# Fitting a nanobody to a bacterial endonuclease domain

The site on this endonuclease domain-containing protein from Sphingomonadales posed a mixed chemical problem. It combined a helix face of small and aliphatic residues, a strand with exposed backbone, and a cluster of charged side chains. A binder had to cover the greasy surface while compensating any polar groups it cut off from water.

Target sequence: MPTRDALLTSRARSLREQATGVEHKLWAKLRARQLMGAKFVRQFPAAGYIADFACREHMLIVELDGSQHFESAYDDVRTKALEAQSYTVLRFWNRDVIDNLEGVIGAIEAALLLAVQRWEERHKAGIGERAADD

Starting nanobody sequence: QVQLQESGGGLVQAGDSLRLSCTTSGSLFRFFSMGWFRQAPGEEREFGASINLFGSTDYADSVKGRFTISRDNAKNTVYLQMNSLKAEDTAVYYCAARLGSAGRNKHWYDYWGQGTQVTVSS

All structures and effects on binding here came from computation, and none was tested experimentally. Residues are numbered sequentially along each chain, without an antibody numbering scheme.

In the starting model, the nanobody's CDR1 lay against the target helix carrying Ala110 and Leu114, and CDR2 sat near the target's Asp96. CDR3 followed the target strand from Leu90 to Trp93 and continued toward Glu71, Asp75 and Asp76. A script chose the mutations, all in the nanobody, and each mutant was compared with the parent, meaning the best design up to that point.

## Leucine 53 to glutamine

Changing leucine 53 to glutamine in CDR2 was predicted to tighten binding, and this mutant became the parent. Both side chains only grazed the target's Gly103 and Ala107. The binder's Leu99 gained contact with Ala107 as its Phe31 lost it, and its Phe54 let go of the target's Asp96. These exchanges did not explain the gain, although a polar amide may suit a barely buried position.

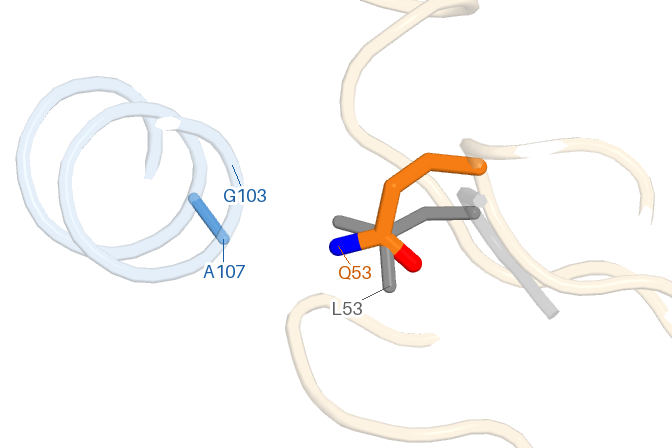
Leucine 53 (old side chain, gray) to glutamine (new, orange), with the target's Gly103 and Ala107 in blue. Only one of the repeated predictions is pictured each time, with dashes for its possible hydrogen bonds; the discussion ignores those that don't recur across predictions.

## Histidine 107 to tyrosine

The CDR3 mutation of histidine 107 to tyrosine left predicted binding about the same. Either ring rested against the target's Asp76, and the hydroxyl found no new partner, so histidine stayed.

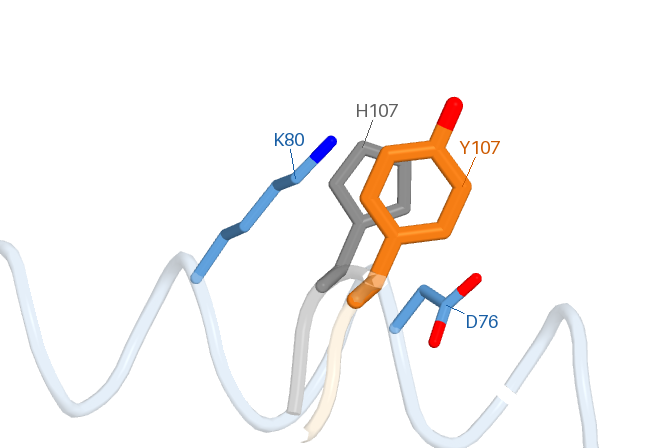
Histidine 107 to tyrosine, beside the target's Asp76 and Lys80.

## Alanine 102 to phenylalanine

With alanine 102 changed to phenylalanine in CDR3, the modelled interface deteriorated sharply. The backbone of Ala102 had hydrogen-bonded to the target's Trp93, whereas the new ring met the target's Phe70 and the nanobody settled differently. The binder's Ser101 also lost its contact with Phe92 and its bond to the Trp93 backbone. Despite added contacts from the binder's Phe31 and Phe54, the bulk seemed to cost the loop its fit along the strand.

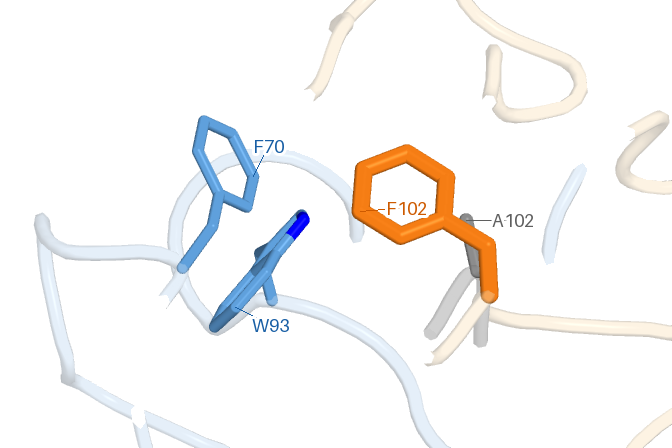
Alanine 102 to phenylalanine near the target's Phe70 and Trp93, with the old binder laid onto the new pose.

## Leucine 99 to glutamate, glycine 100 to aspartate and glycine 103 to serine

A CDR3 mutant combining leucine 99 to glutamate, glycine 100 to aspartate and glycine 103 to serine scored far below the parent, and no reliable placement emerged for it. Leu99 had occupied a hydrophobic patch formed by the target's Leu90, Ala107, Ala110 and Ala111, while the glycines had skimmed the strand. Burying a carboxylate in that patch would be costly, but the three effects could not be separated.

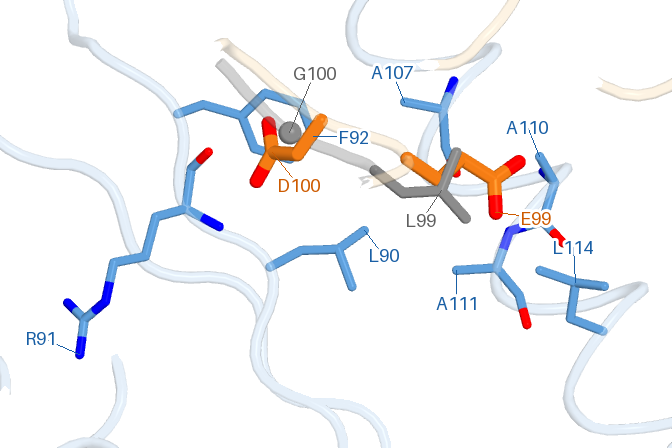
Leucine 99 to glutamate and glycine 100 to aspartate, laid onto the parent's pose near the target's Leu90, Arg91, Phe92 and Ala110.

## Alanine 102 to valine

Mutating alanine 102 to valine was expected to give a weaker binder. Valine merely brushed the target's Trp93, without alanine's backbone hydrogen bond. The binder's Ser101 lost its bond to the target's Asp96 and its Trp108 left Trp93, though its Arg98 gained a salt bridge to Glu83. The penalty was milder than with phenylalanine, suggesting that larger side chains were progressively harder to accommodate here.

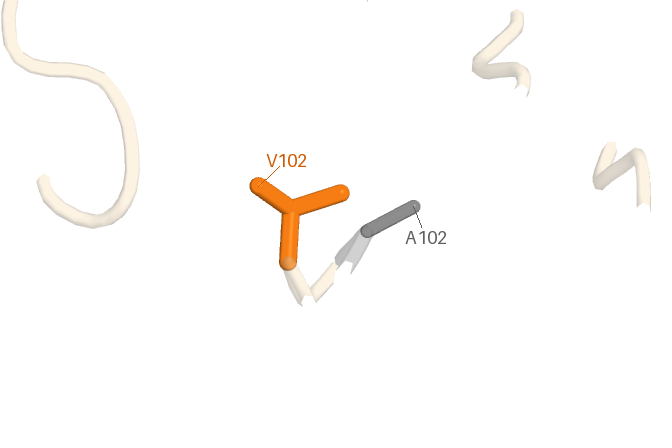
Alanine 102 to valine, with the old binder laid onto the new pose and no target residue close enough to draw.

## Phenylalanine 31 to leucine

Phenylalanine 31 to leucine, in CDR1, was computed to be strongly unfavorable. The ring had covered the target's Gly106 and Ala110; leucine reached Ala107 and Ala110 instead, and the nanobody moved. CDR3 lost contacts too, including the Ala102 bond to the target's Trp93. Glycine and alanine leave a flat stretch on a helix, which a broad ring probably covered better than a branched chain.

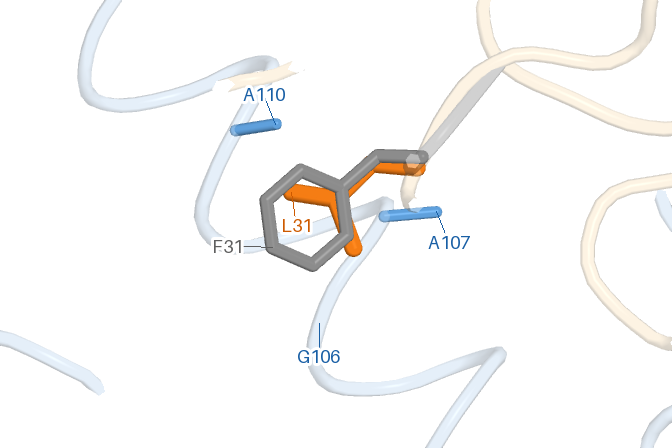
Phenylalanine 31 to leucine, against the target's Gly106, Ala107 and Ala110.

## Glycine 100 to arginine, asparagine 105 to isoleucine and tyrosine 111 to isoleucine

Together, glycine 100 to arginine, asparagine 105 to isoleucine and tyrosine 111 to isoleucine were predicted to weaken binding greatly, leaving the binding mode uncertain. In the parent's CDR3, Gly100 had lain near the target's Arg91 and Phe92, Asn105 had hydrogen-bonded to Asp76, and Tyr111 had grazed Leu114 and Arg118. Crowding at the strand and the loss of a polar partner for Asp76 were both plausible causes, but neither was isolated.

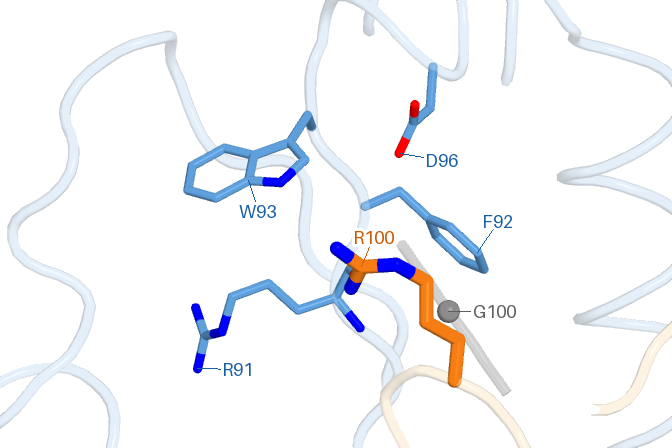
Glycine 100 to arginine, near the target's Arg91, Phe92, Trp93 and Asp96.

## Tryptophan 108 to tyrosine

Replacing tryptophan 108 with tyrosine in CDR3 made no appreciable difference to predicted binding, and the parent was kept. The indole had leaned on the target's Asp75, Arg91 and Trp93. Tyrosine gave up Trp93, added Glu71 and Thr79, and hydrogen-bonded to the backbone of Asp75 and Asp76. Polar contacts apparently made up for the smaller ring.

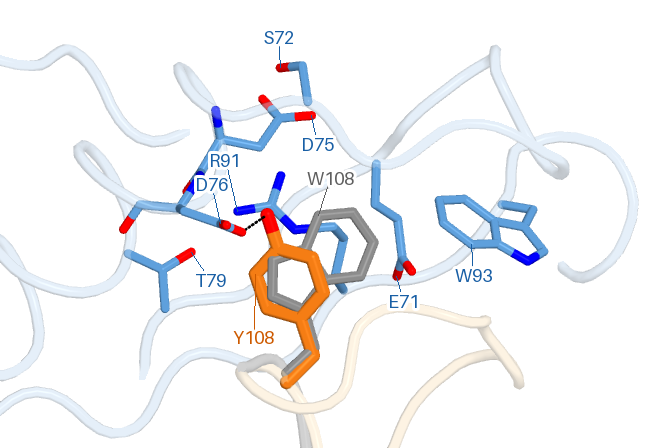
Tryptophan 108 to tyrosine, among the target's Glu71, Asp75, Asp76, Thr79, Arg91 and Trp93.

## Glycine 103 to valine

The mutant with CDR3 glycine 103 changed to valine scored level with the parent and was not carried forward. Valine made fuller contact with the target's Trp93, while the binder's His107 came away from Asp76. There was evidently room for a side chain, with no net reward.

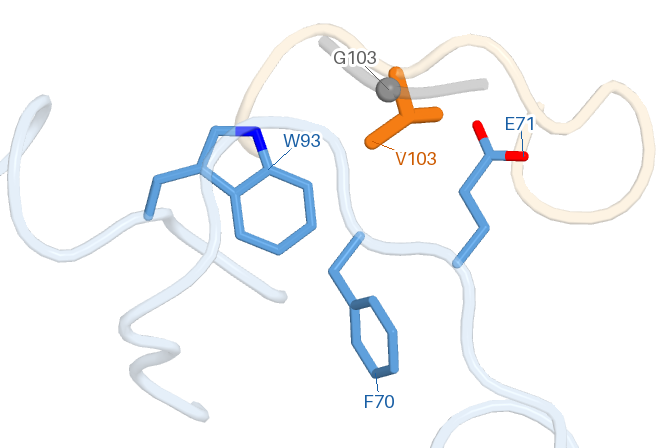
Glycine 103 to valine, near the target's Phe70, Glu71 and Trp93.

## Serine 101 to isoleucine

Serine 101 to isoleucine, also in CDR3, was computed to be neutral, so serine remained. Isoleucine kept the backbone-to-backbone hydrogen bond with the target's Arg91 and nestled among Phe70, Arg91, Phe92 and Trp93. It gave up serine's bonds to Asp96 and the Trp93 backbone, and the binder's Ala102 and Asn105 lost hydrogen bonds as well. Hydrophobic burial seemed roughly to offset the polar losses.

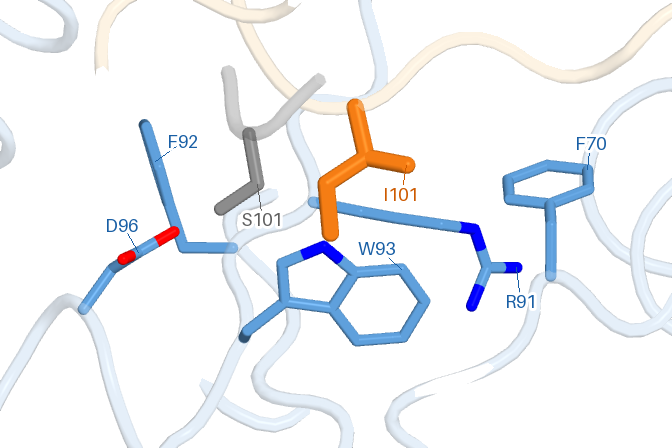
Serine 101 to isoleucine, with the target's Phe70, Arg91, Phe92, Trp93 and Asp96.

## Glycine 100 to asparagine

When glycine 100 became asparagine, the nanobody was predicted to bind more weakly. The new side chain lay against the target's Leu90 and Arg91 and hydrogen-bonded to the Arg91 backbone. However, the binder's Leu99 lost Leu90, and its His107 lost Asp76. Glycine may have mattered by leaving room for its neighbor, consistent with the poor predictions for both combinations that replaced it.

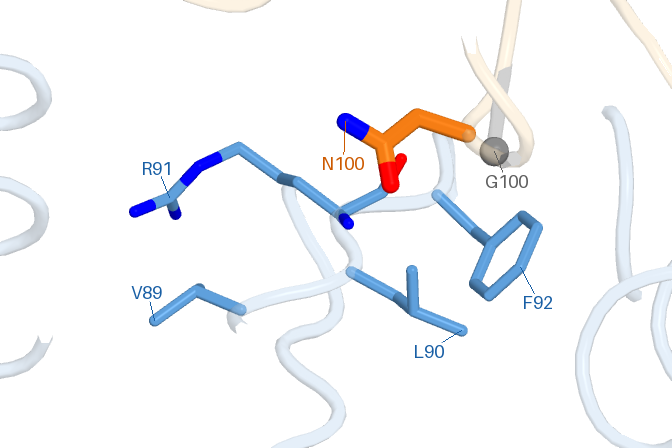
Glycine 100 to asparagine, along the target's Val89, Leu90, Arg91 and Phe92.

## Phenylalanine 31 to tyrosine, leucine 99 to tyrosine and tyrosine 111 to leucine

The combination of phenylalanine 31 to tyrosine, leucine 99 to tyrosine and tyrosine 111 to leucine was expected to be a much weaker binder. Tyr31 kept the target's Gly106 and Ala110 and added Ala107. Tyr99 held Leu90 and Ala111 but traded Ala107 and Ala110 for Leu114, which the binder's Leu28 no longer touched. Leu111 made no lasting contact. The larger residue at 99 may have disturbed the fit on the helix, though the blame could not be assigned to one mutation.

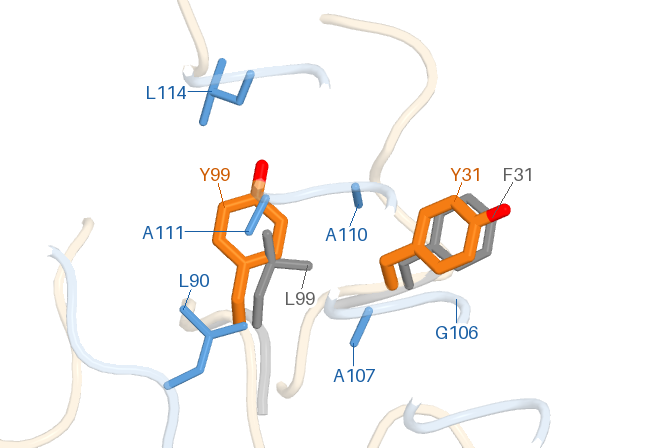
Leucine 99 to tyrosine and phenylalanine 31 to tyrosine, facing the target's Leu90, Gly106, Ala107, Ala110, Ala111 and Leu114.

## Tryptophan 108 to arginine

Changing tryptophan 108 to arginine improved the modelled interface, and the mutant became the new parent. In place of the indole's contacts with the target's Asp75, Arg91 and Trp93, arginine lay along Glu71 and Thr79 and formed a salt bridge with Asp76. The binder's Phe31 and Phe54 regained Ala107 and Asp96, respectively, while its Ser101 and Ala102 each lost a hydrogen bond. Since tyrosine had been neutral here, the gain probably came from placing positive charge among the target's carboxylates.

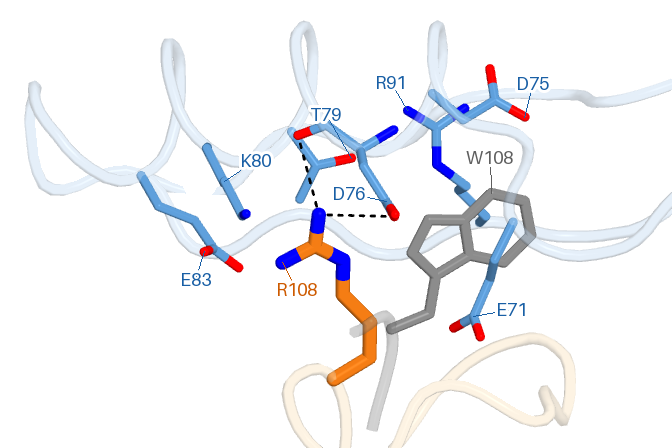
Tryptophan 108 to arginine, near the target's Glu71, Asp75, Asp76, Thr79 and Glu83.

## Arginine 98 to lysine, serine 101 to arginine and histidine 107 to tyrosine

A CDR3 mutant carrying arginine 98 to lysine, serine 101 to arginine and histidine 107 to tyrosine was predicted to bind more tightly, and all three mutations passed into the parent. Arg101 preserved serine's backbone pairing with the target's Arg91 and its contact with Trp93. It also formed salt bridges with Asp65 and Asp75, despite approaching the positive charge of Arg91. Lys98 lost arginine's salt bridge to the target's Glu71, and neither ring at 107 touched the target consistently. Arg101 offered the likeliest explanation, but it was never tested alone.

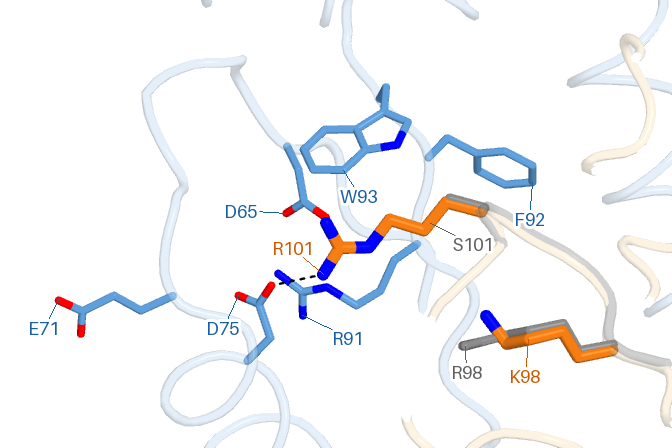
Serine 101 to arginine and arginine 98 to lysine, with the target's Asp65, Glu71, Asp75, Arg91 and Trp93.

## Leucine 99 to phenylalanine

Leucine 99 to phenylalanine scored below the parent and was set aside. The ring kept leucine's contacts with the target's Leu90, Ala110 and Ala111 and added Ala107 and Leu114, while the binder's Arg108 gained a salt bridge to Asp76. The contacts alone did not account for the decline. A rigid ring may have fitted this patch less comfortably than leucine did.

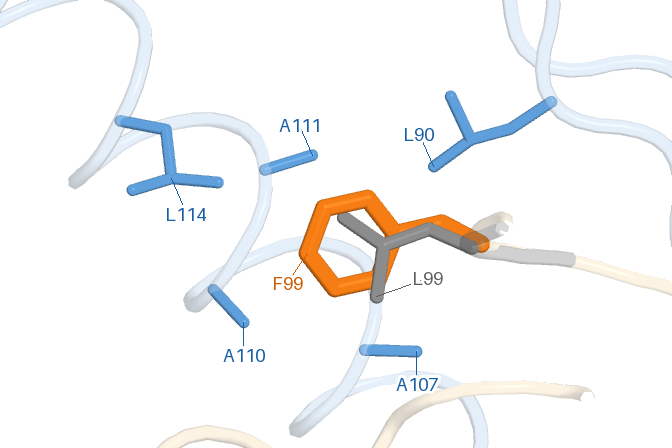
Leucine 99 to phenylalanine, among the target's Leu90, Ala107, Ala110, Ala111 and Leu114.

## Phenylalanine 54 to leucine

With phenylalanine 54 changed to leucine in CDR2, predicted binding was far weaker and the nanobody could not be placed with confidence. The ring had spanned the target's Asp96, Asn100, Gly103 and Val104. As at position 31, a smaller hydrophobic side chain seemed unable to replace an aromatic face lying over a helix glycine.

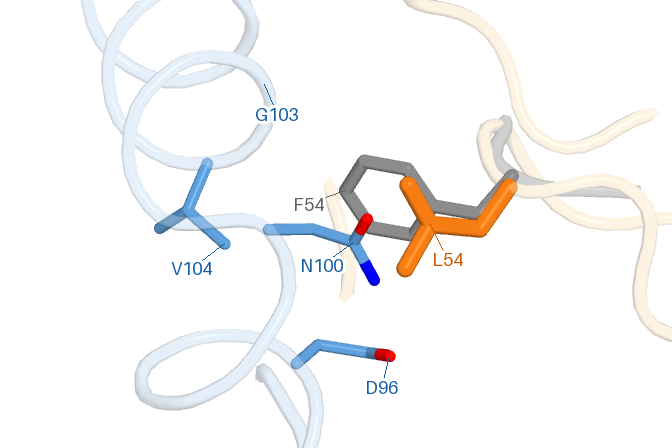
Phenylalanine 54 to leucine, laid onto the parent's pose beside the target's Asp96, Asn100, Gly103 and Val104.

## The resulting design

The best design carried Gln53, Lys98, Arg101, Tyr107 and Arg108. It scored far above the starting nanobody, with a confidently modelled interface.

Final nanobody sequence: QVQLQESGGGLVQAGDSLRLSCTTSGSLFRFFSMGWFRQAPGEEREFGASINQFGSTDYADSVKGRFTISRDNAKNTVYLQMNSLKAEDTAVYYCAAKLGRAGRNKYRYDYWGQGTQVTVSS

In this model, the binder's Gln53 hydrogen-bonded to the backbone of the target's Gly103. Its Arg108 paired with the target's Glu83 instead of Asp76, suggesting a general attraction to the acidic region with no fixed partner.

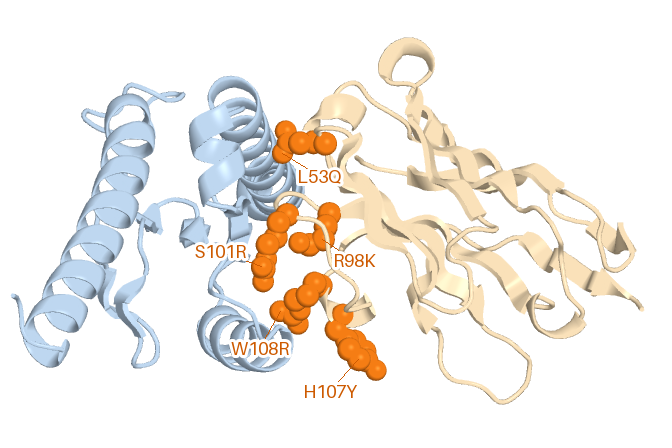
The whole final complex, with the target in pale blue, the binder in pale orange and the side chains that differ from the start as orange spheres.

## What the predictions favored for this target

Against the hydrophobic helix, the predictions favored phenylalanine at binder positions 31 and 54 and leucine at 99, with Leu28 covering the target's Ala110 and Leu114. At the edge of this patch, position 53 did better with glutamine than with leucine.

Along the strand, they favored glycine at binder position 100 and alanine at 102, flanking a residue whose backbone paired with the target's Arg91. Toward the target's carboxylates, they favored arginine at 108 and, less certainly, at 101, while the binder's Asn105 bonded to Asp76. Binder positions 103 and 107 tolerated the single substitutions tried.

The changes to avoid were leucine in place of either helix-facing phenylalanine, added bulk at 100 or 102, and a ring or, probably, a charge at 99. Extra contacts alone did not reliably improve predicted binding; the designs that fared best preserved the hydrophobic fit and brought positive charge to the acidic surface.